User: The target is RNase H from Lactobacillales: MIRLYVDASTKGNPGPCGVGIVILKDQEQLQISQPLVHNYTNHEAEFIALITGLNILLEHHWENEWVSIHSDSKIVVQSIEKQYTKKPEFQKLLKGALQQLQKFPLHSLTWIPEKQNQGADHLARQALQKRLKE

The starting nanobody, numbered sequentially along its chain, is: DVQLVESGGGVVQPGGSLRLSCVASGYTLDGKYVGWYRQAPGKEREKVAHIIGVDYTYYADSAKGRFTISRDESKNTVYLQMNSLRPEDTAAYYCRARDFIDFEDYWGQGTLVTVSS

The predicted pose of the binder on its target:
Amino acid sequence: MIRLYVDASTKGNPGPCGVGIVILKDQEQLQISQPLVHNYTNHEAEFIALITGLNILLEHHWENEWVSIHSDSKIVVQSIEKQYTKKPEFQKLLKGALQQLQKFPLHSLTWIPEKQNQGADHLARQALQKRLKE
Amino acid sequence: DVQLVESGGGVVQPGGSLRLSCVASGYTLDGKYVGWYRQAPGKEREKVAHIIGVDYTYYADSAKGRFTISRDESKNTVYLQMNSLRPEDTAAYYCRARDFIDFEDYWGQGTLVTVSS
Repeated sequence: MIRLYVDASTKGNPGPCGVGIVILKDQEQLQISQPLVHNYTNHEAEFIALITGLNILLEHHWENEWVSIHSDSKIVVQSIEKQYTKKPEFQKLLKGALQQLQKFPLHSLTWIPEKQNQGADHLARQALQKRLKE
Repeated sequence: DVQLVESGGGVVQPGGSLRLSCVASGYTLDGKYVGWYRQAPGKEREKVAHIIGVDYTYYADSAKGRFTISRDESKNTVYLQMNSLRPEDTAAYYCRARDFIDFEDYWGQGTLVTVSS
């Protein structure tokens, strides 16, 4: 079983962004802090955080594990559950996220409060700070 | 027009060291997935190491303890430092960059490493 935690941090809306990813597998913890090259809105960055986390699992060839995915973005969780968003700016990212999720036959996506996502939040803020110094 | 160019390959004796470089043009490597792969004659291509984000690194079992992946963002370059080289490390080494947002996948043309006495 794999637990995936994703978060994003932005300065402005849109603005510079970073994403943070925590992956728990067996006794290992993977921590990824990734600055983003382009500017995004805060909600776009949350979708990108999910896509990034899923692609990291694919690079490890873990798509056939049971993957429990956690996000503190209600927009991301609700859009994925409905497989729909009325917001044009999210439609491309939602489709990308759904395409990646199809590669994970055993997955779940759960909303969590920000207080339960502090690890990913810290990594996202670290990535944002690195982006701001560039 | 994206291009990845590997360099630093060559012929070295067992126990020697080489540093491979992957320089990107038309594409910013900063923070993105970059992997080193190798293919020996008659074998399938295999991942050796990758780097994602600020400092997350992964190494295949065959590389752990001997190889180090790193990046220099100011030069848009990723390195593979290879120490304690063995004849079984003889292969063409390829750099791969992925863009997770655009789902792009870029490969270099490779650099040859030969380890022989």

Advisor: All structures and outcomes here are a structural model's predictions, plausible but not measured.

User: What does F103L do?

Advisor: Predicted affinity is higher, and this becomes the working design. In the binder's CDR3, Phe103 rests against target Ile51, Gly96 and Gln100, while leucine keeps only Gln100. A smaller hydrophobic side chain may fit these helices more comfortably, though the contacts alone don't explain the gain.

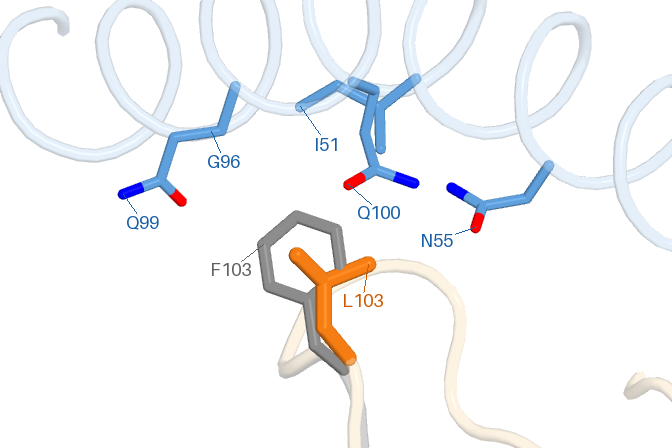
F103L beside target Ile51, Gly96 and Gln100, with the old side chain gray, the new one orange and target residues blue. Only one of the repeated predictions is pictured each time, with dashes for its possible hydrogen bonds; the text counts only contacts that most of the models share.

User: How about V54I?

Advisor: The design is more likely to bind, by the model, so the mutation is kept. In CDR2, both residues make a backbone-to-backbone hydrogen bond with target Ser33 and lie against Ser33, Pro35 and Lys130. Isoleucine also reaches target Gln126, so its extra carbon probably adds packing while preserving the strand pairing.

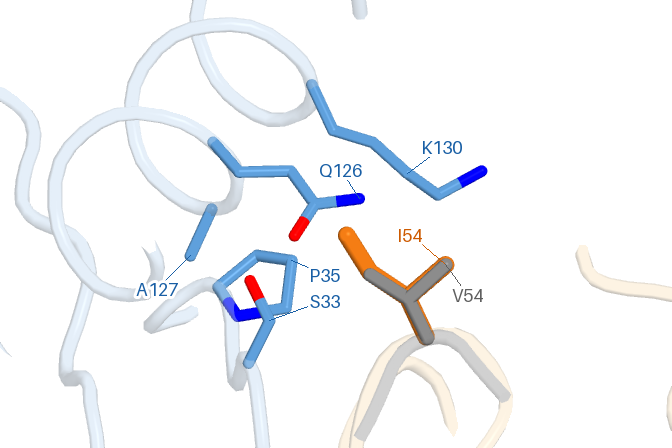
V54I with target Ser33, Pro35, Gln126 and Lys130.

User: What happens with H50L, Y58T, R98Q and I101P together?

Advisor: Predicted affinity is far lower, and none is kept. In CDR2, His50 and Tyr58 both lean on target His60, a contact their replacements largely give up. In CDR3, Gln98 avoids arginine's like-charge approach to target Lys103 and hydrogen-bonds to Asn55, while binder Pro101 keeps target Ile48 and adds Leu93. Framework Lys47 also loses its bonds to target Glu59. The losses around Glu59 and His60 may dominate, but no single mutation can be blamed.

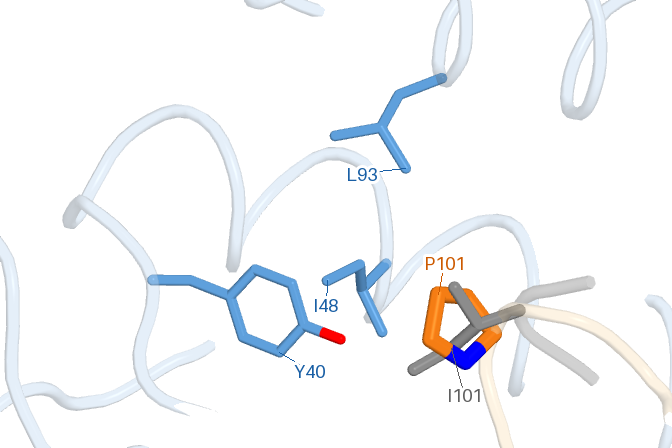
I101P with target Tyr40, Ile48 and Leu93.

User: And Y33L?

Advisor: By the model, it is less likely to bind, so the working design stands. Tyr33 in CDR1 presses against target Glu59 and hydrogen-bonds to it. Leucine retains only the packing, and binder Lys47 loses its hydrogen bond to the Glu59 backbone. A salt bridge from binder Arg98 to that glutamate apparently does not compensate.

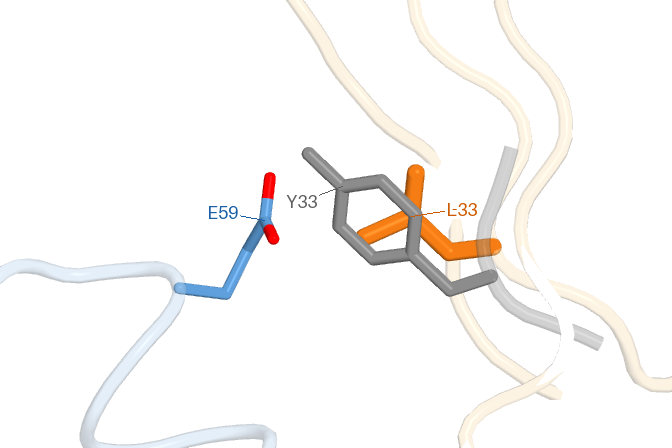
Y33L beside target Glu59.

User: What about I52F?

Advisor: Predicted affinity is lower, and the mutation is set aside. Binder Ile52 in CDR2 touches target Ile32 and Ile56, and phenylalanine extends this to target Gln34 and Thr52. The contacts don't explain the drop, and they show that touching more of the target need not help.

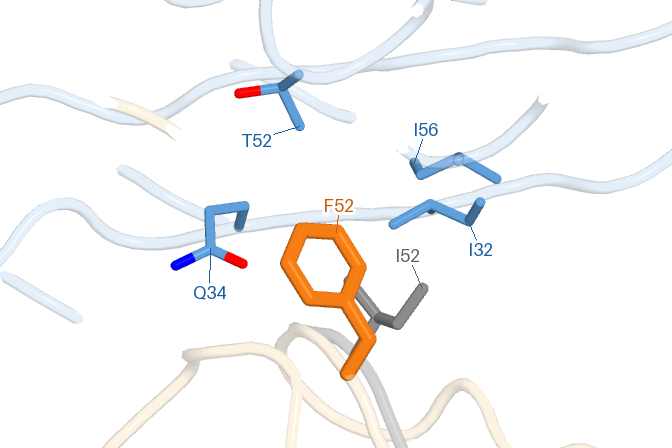
I52F among target Ile32, Gln34, Thr52 and Ile56.

User: How does D102N fare?

Advisor: The model makes it far less likely to bind, so aspartate stays. Asp102 in CDR3 forms a salt bridge with target Lys92, whereas asparagine finds no lasting contact. The two side chains are nearly the same size, which points to the negative charge as the useful feature.

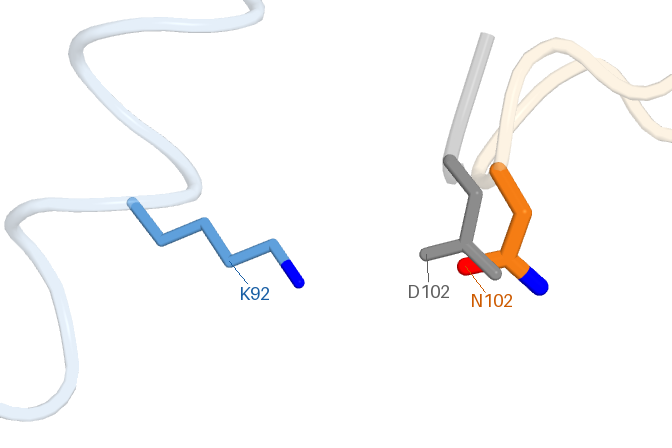
D102N beside target Lys92.

User: What comes of combining D30S, K32L, Y33L and I52F?

Advisor: Predicted affinity is higher, and all four enter the working design. In CDR1, Ser30 removes a negative charge near target Glu134 and makes a backbone hydrogen bond to Gln34. Binder Leu32, like the lysine before it, only grazes the target, and Leu33 keeps the packing on target Glu59 without tyrosine's hydrogen bond. Binder Phe52 again adds target Gln34 and Thr52, and the backbone of neighbouring binder Gly53 now bonds to Gln34.

Y33L and I52F each lower predicted affinity alone, so context evidently matters. Charge relief and a better fit around Gln34 are plausible reasons, but the credit belongs to the group.

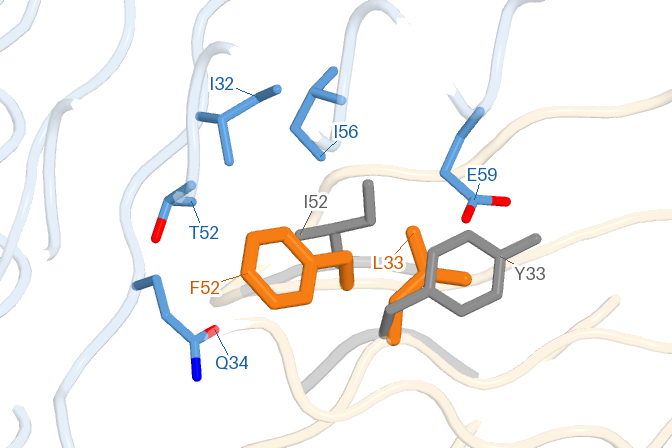
I52F and Y33L with target Ile32, Gln34, Thr52, Ile56 and Glu59.

User: What does Y56I do?

Advisor: This design is less likely to bind, by the model, and is dropped. Binder Tyr56 in CDR2 covers target Leu30, Ile32 and Ile56 and hydrogen-bonds to His60. Isoleucine retains only Leu30 and Ile32, and the backbone bonds from binder Gly53 and Ile54 to the target strand disappear. Tyrosine's reach may help hold the loop in place.

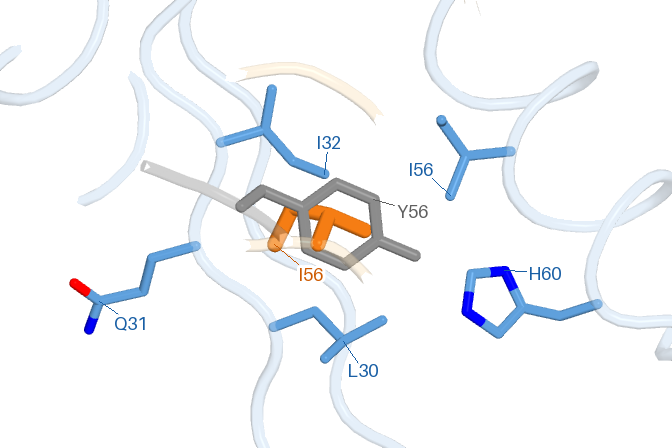
Y56I with target Leu30, Ile32, Ile56 and His60.

User: And Y27Q, Y58T, R96H and R98N as a set?

Advisor: Predicted affinity is far lower, leaving the working design unchanged. Beforehand, binder Tyr27 in CDR1 brushes target Val37 and His38, and binder Tyr58 rests on target His60. In CDR3, Arg96 forms a salt bridge with target Glu59 and Arg98 a hydrogen bond with target Asn55. The mutant cannot be placed reliably, so its contacts are unknown. Shortening both arginines while removing two rings may take away too much support.

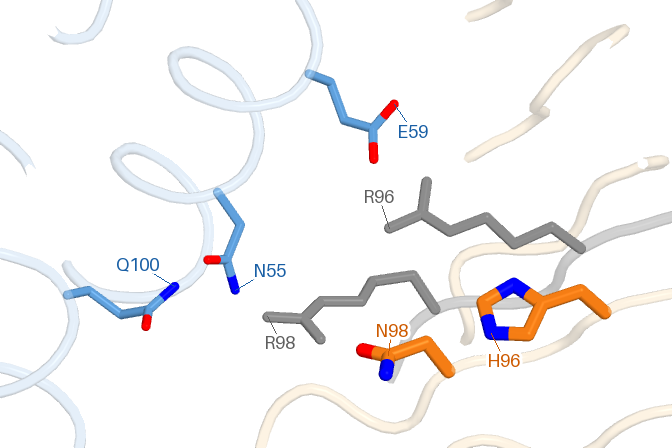
R98N and R96H with target Asn55, Glu59 and Gln100.

User: What about L33R?

Advisor: Binding is far less likely, by the model, and leucine stays. Binder Leu33 sits against target Glu59, but arginine only skims Asn55 and Glu59 despite its complementary charge. Binder Arg96 loses its salt bridge to Glu59 as Arg98 gains one, and binder Phe52 leaves target Gln34 and Thr52. Another long, positive side chain may crowd a glutamate that already has partners.

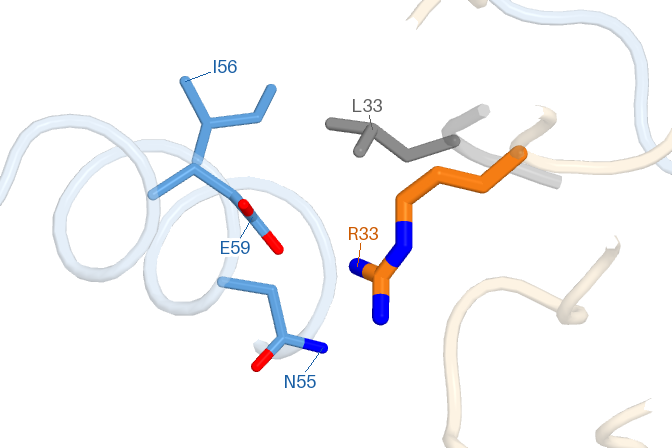
L33R near target Asn55, Ile56 and Glu59.

User: How does R96Y turn out?

Advisor: It has lower predicted affinity and is not kept. Binder Arg96's salt bridge with target Glu59 becomes a hydrogen bond from tyrosine. Binder Arg98 takes up a bridge to Glu59 but gives up its bond to target Asn55. A positive residue at 96 seems to serve the glutamate better and leave Arg98 free.

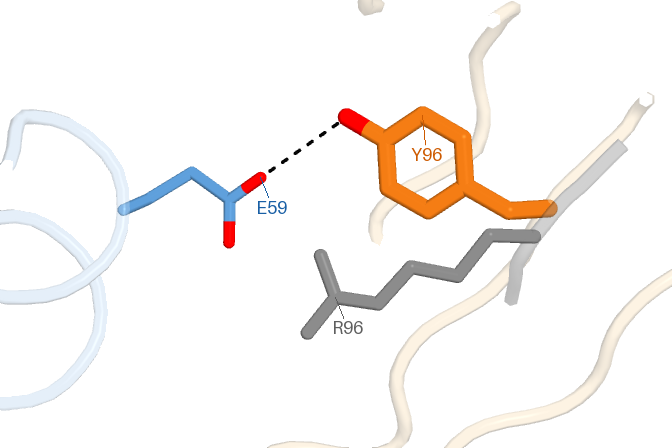
R96Y beside target Glu59.

User: What if I54N, Y56V, Y58N and F100S go in together?

Advisor: The design is far less likely to bind, by the model, and is discarded. In CDR2, Asn54 hydrogen-bonds to the target strand but loses isoleucine's contacts with target Pro35, Gln126 and Lys130. Binder Val56 keeps only target Ile32, while binder Asn58 still meets target His60. In CDR3, Phe100 lies across target Thr52, Asn55 and Ile56, whereas serine hydrogen-bonds to the first two and misses Ile56. The whole binder shifts. The new polar bonds seem a poor trade for hydrophobic coverage, though the mutations' effects cannot be separated.

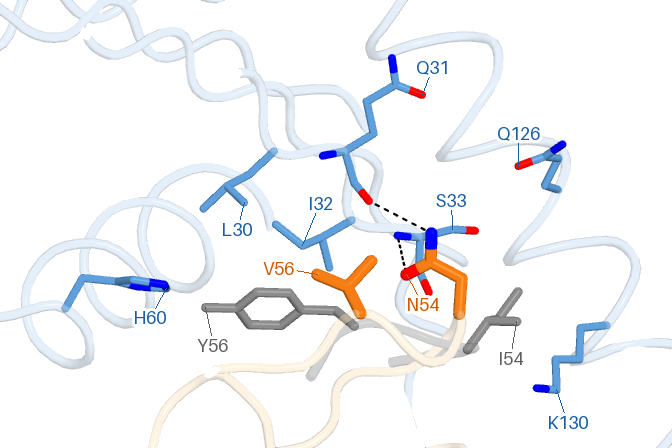
I54N and Y56V with target Leu30, Ile32, Ser33, His60, Gln126 and Lys130.

User: And Y56F?

Advisor: Predicted affinity is far lower, so tyrosine remains. Binder Phe56 still covers target Leu30, Ile32 and Ile56 and touches His60, but cannot hydrogen-bond to it. Binder Arg98 also ends up near the like charge of target Lys103. Since isoleucine loses the His60 bond too, the hydroxyl probably matters, although the contacts don't clearly explain why this drop is larger.

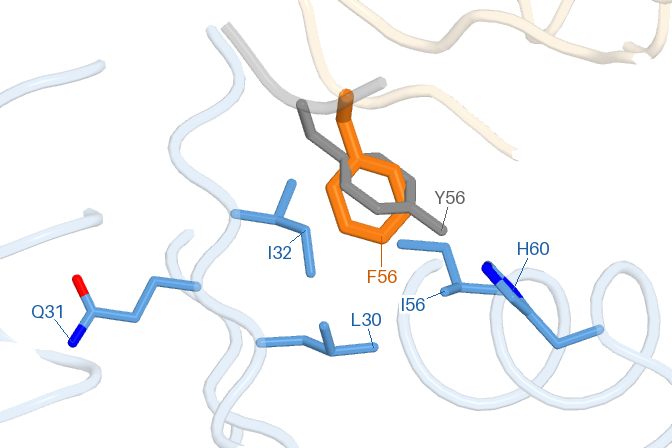
Y56F with target Leu30, Ile32, Ile56 and His60.

User: What does F52I do at this point?

Advisor: By the model, it makes binding less likely, and phenylalanine is retained. Binder Ile52 keeps target Ile32 and Ile56 but loses Gln34 and Thr52, and binder Tyr58 comes off target His60. The earlier preference is reversed, suggesting that the ring pays off only alongside one or more of the CDR1 mutations.

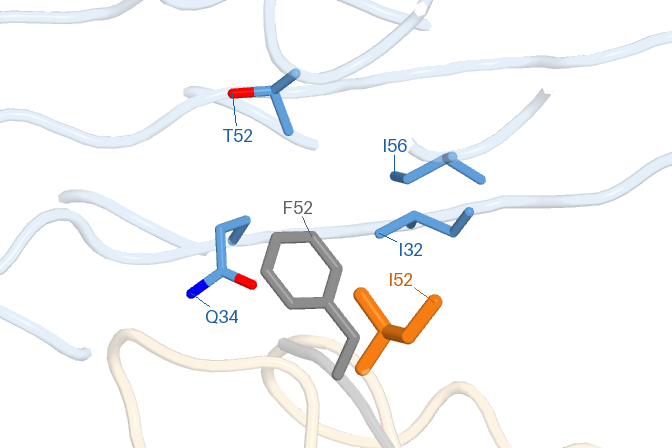
F52I among target Ile32, Gln34, Thr52 and Ile56.

User: How about L32I, H50Y, Y56R and I101T?

Advisor: Predicted affinity is far lower, and none carries forward. The binder settles in a different position. Its residue 32 goes from grazing target Gln34 to resting on it, and its residue 50 loses a faint contact with target Glu59. Binder Arg56 forms a salt bridge with target Glu28 and keeps Leu30, but abandons Ile32, Ile56 and His60. Binder Thr101 keeps target Ile48 and swaps Tyr40 for Leu36 and Thr52. Losing Tyr56 likely contributes, given the single mutations there.

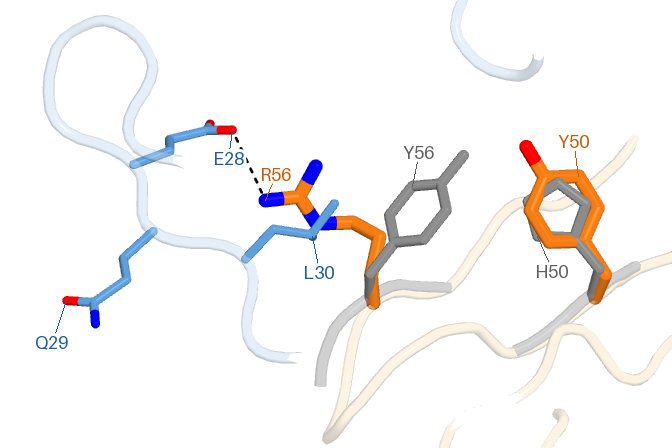
Y56R and H50Y near target Glu28, Gln29 and Leu30, with the old binder laid onto the new pose.

User: What happens with Y27L, S30Y, G53K and L103T?

Advisor: The model finds this design far less likely to bind, so the working design holds. Before the change, binder Tyr27 lightly touches target Val37 and His38, binder Ser30 and Gly53 make backbone bonds to target Gln34, and binder Leu103 meets target Gly96 and Gln100. No dependable arrangement emerges for the mutant. Bulky residues at 30 and 53 might obstruct the approach to Gln34, but that is conjecture.

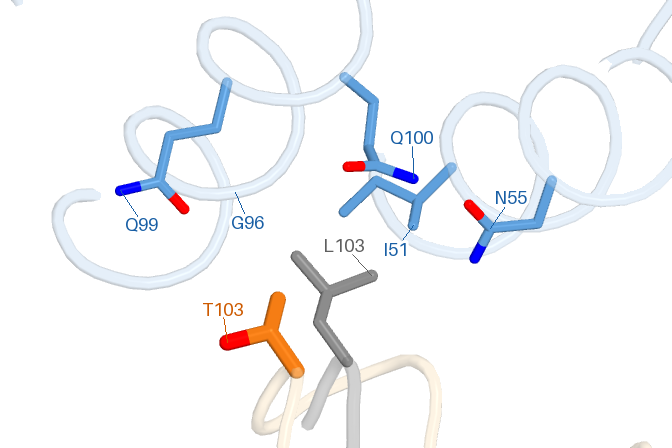
L103T with target Ile51, Gly96 and Gln100.

User: And G31W?

Advisor: Predicted affinity is lower, so glycine stays. Gly31 in CDR1 hardly reaches target Gln34 and Val37, while tryptophan spreads over Pro35, Leu36 and Val37. Meanwhile binder Ile54 loses target Pro35, and binder Leu103 loses target Gly96. The large ring may gain its contacts at the expense of existing ones.

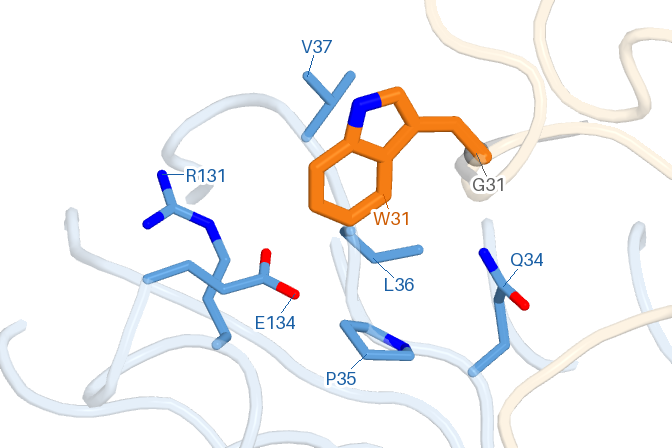
G31W with target Gln34, Pro35, Leu36 and Val37.

User: What does D102E do?

Advisor: Predicted affinity is about the same, and the working design keeps aspartate. Binder Glu102 preserves the salt bridge with target Lys92. Together with D102N, this suggests that charge matters more here than side-chain length.

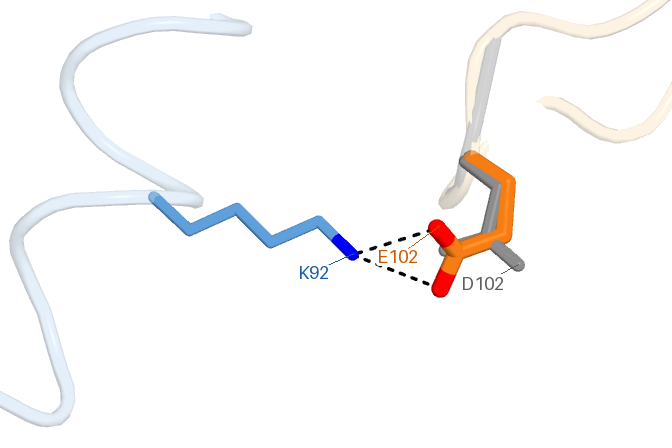
D102E beside target Lys92.

User: Which design is best overall?

Advisor: The working design carrying D30S, K32L, Y33L, I52F, V54I and F103L. It is far more likely to bind than the start, by the model, and its interface is predicted with confidence.

Its sequence is: DVQLVESGGGVVQPGGSLRLSCVASGYTLSGLLVGWYRQAPGKEREKVAHIFGIDYTYYADSAKGRFTISRDESKNTVYLQMNSLRPEDTAAYYCRARDFIDLEDYWGQGTLVTVSS

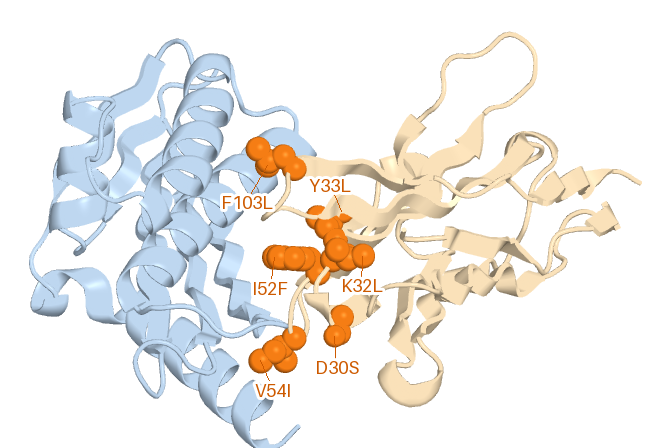
The final complex, with the target pale blue, the binder pale orange and side chains that differ from the start as orange spheres.

User: What does this target want from a binder?

Advisor: The predictions favor a hydrophobic CDR2 against the target's Leu30 to Pro35 strand and the neighbouring helix. That means isoleucine at binder position 54, tyrosine at 56 with its hydroxyl bonded to target His60, and phenylalanine at 52 when accompanied by the Ser30, Leu32 and Leu33 set in CDR1. Backbone hydrogen bonds to target Ser33 and Gln34 support this arrangement.

They also favor matched charges, with binder Lys47 and Arg96 at target Glu59 and either acidic residue at binder position 102 facing target Lys92. In CDR3, Phe100 and Ile101 supply hydrophobic contacts, though neither is varied alone, and leucine is preferred to phenylalanine at 103.

On the binder, the predictions argue against replacing Tyr56, neutralizing 96 or 102, putting arginine at 33 or tryptophan at 31, and trading several large contact residues for small polar ones at once.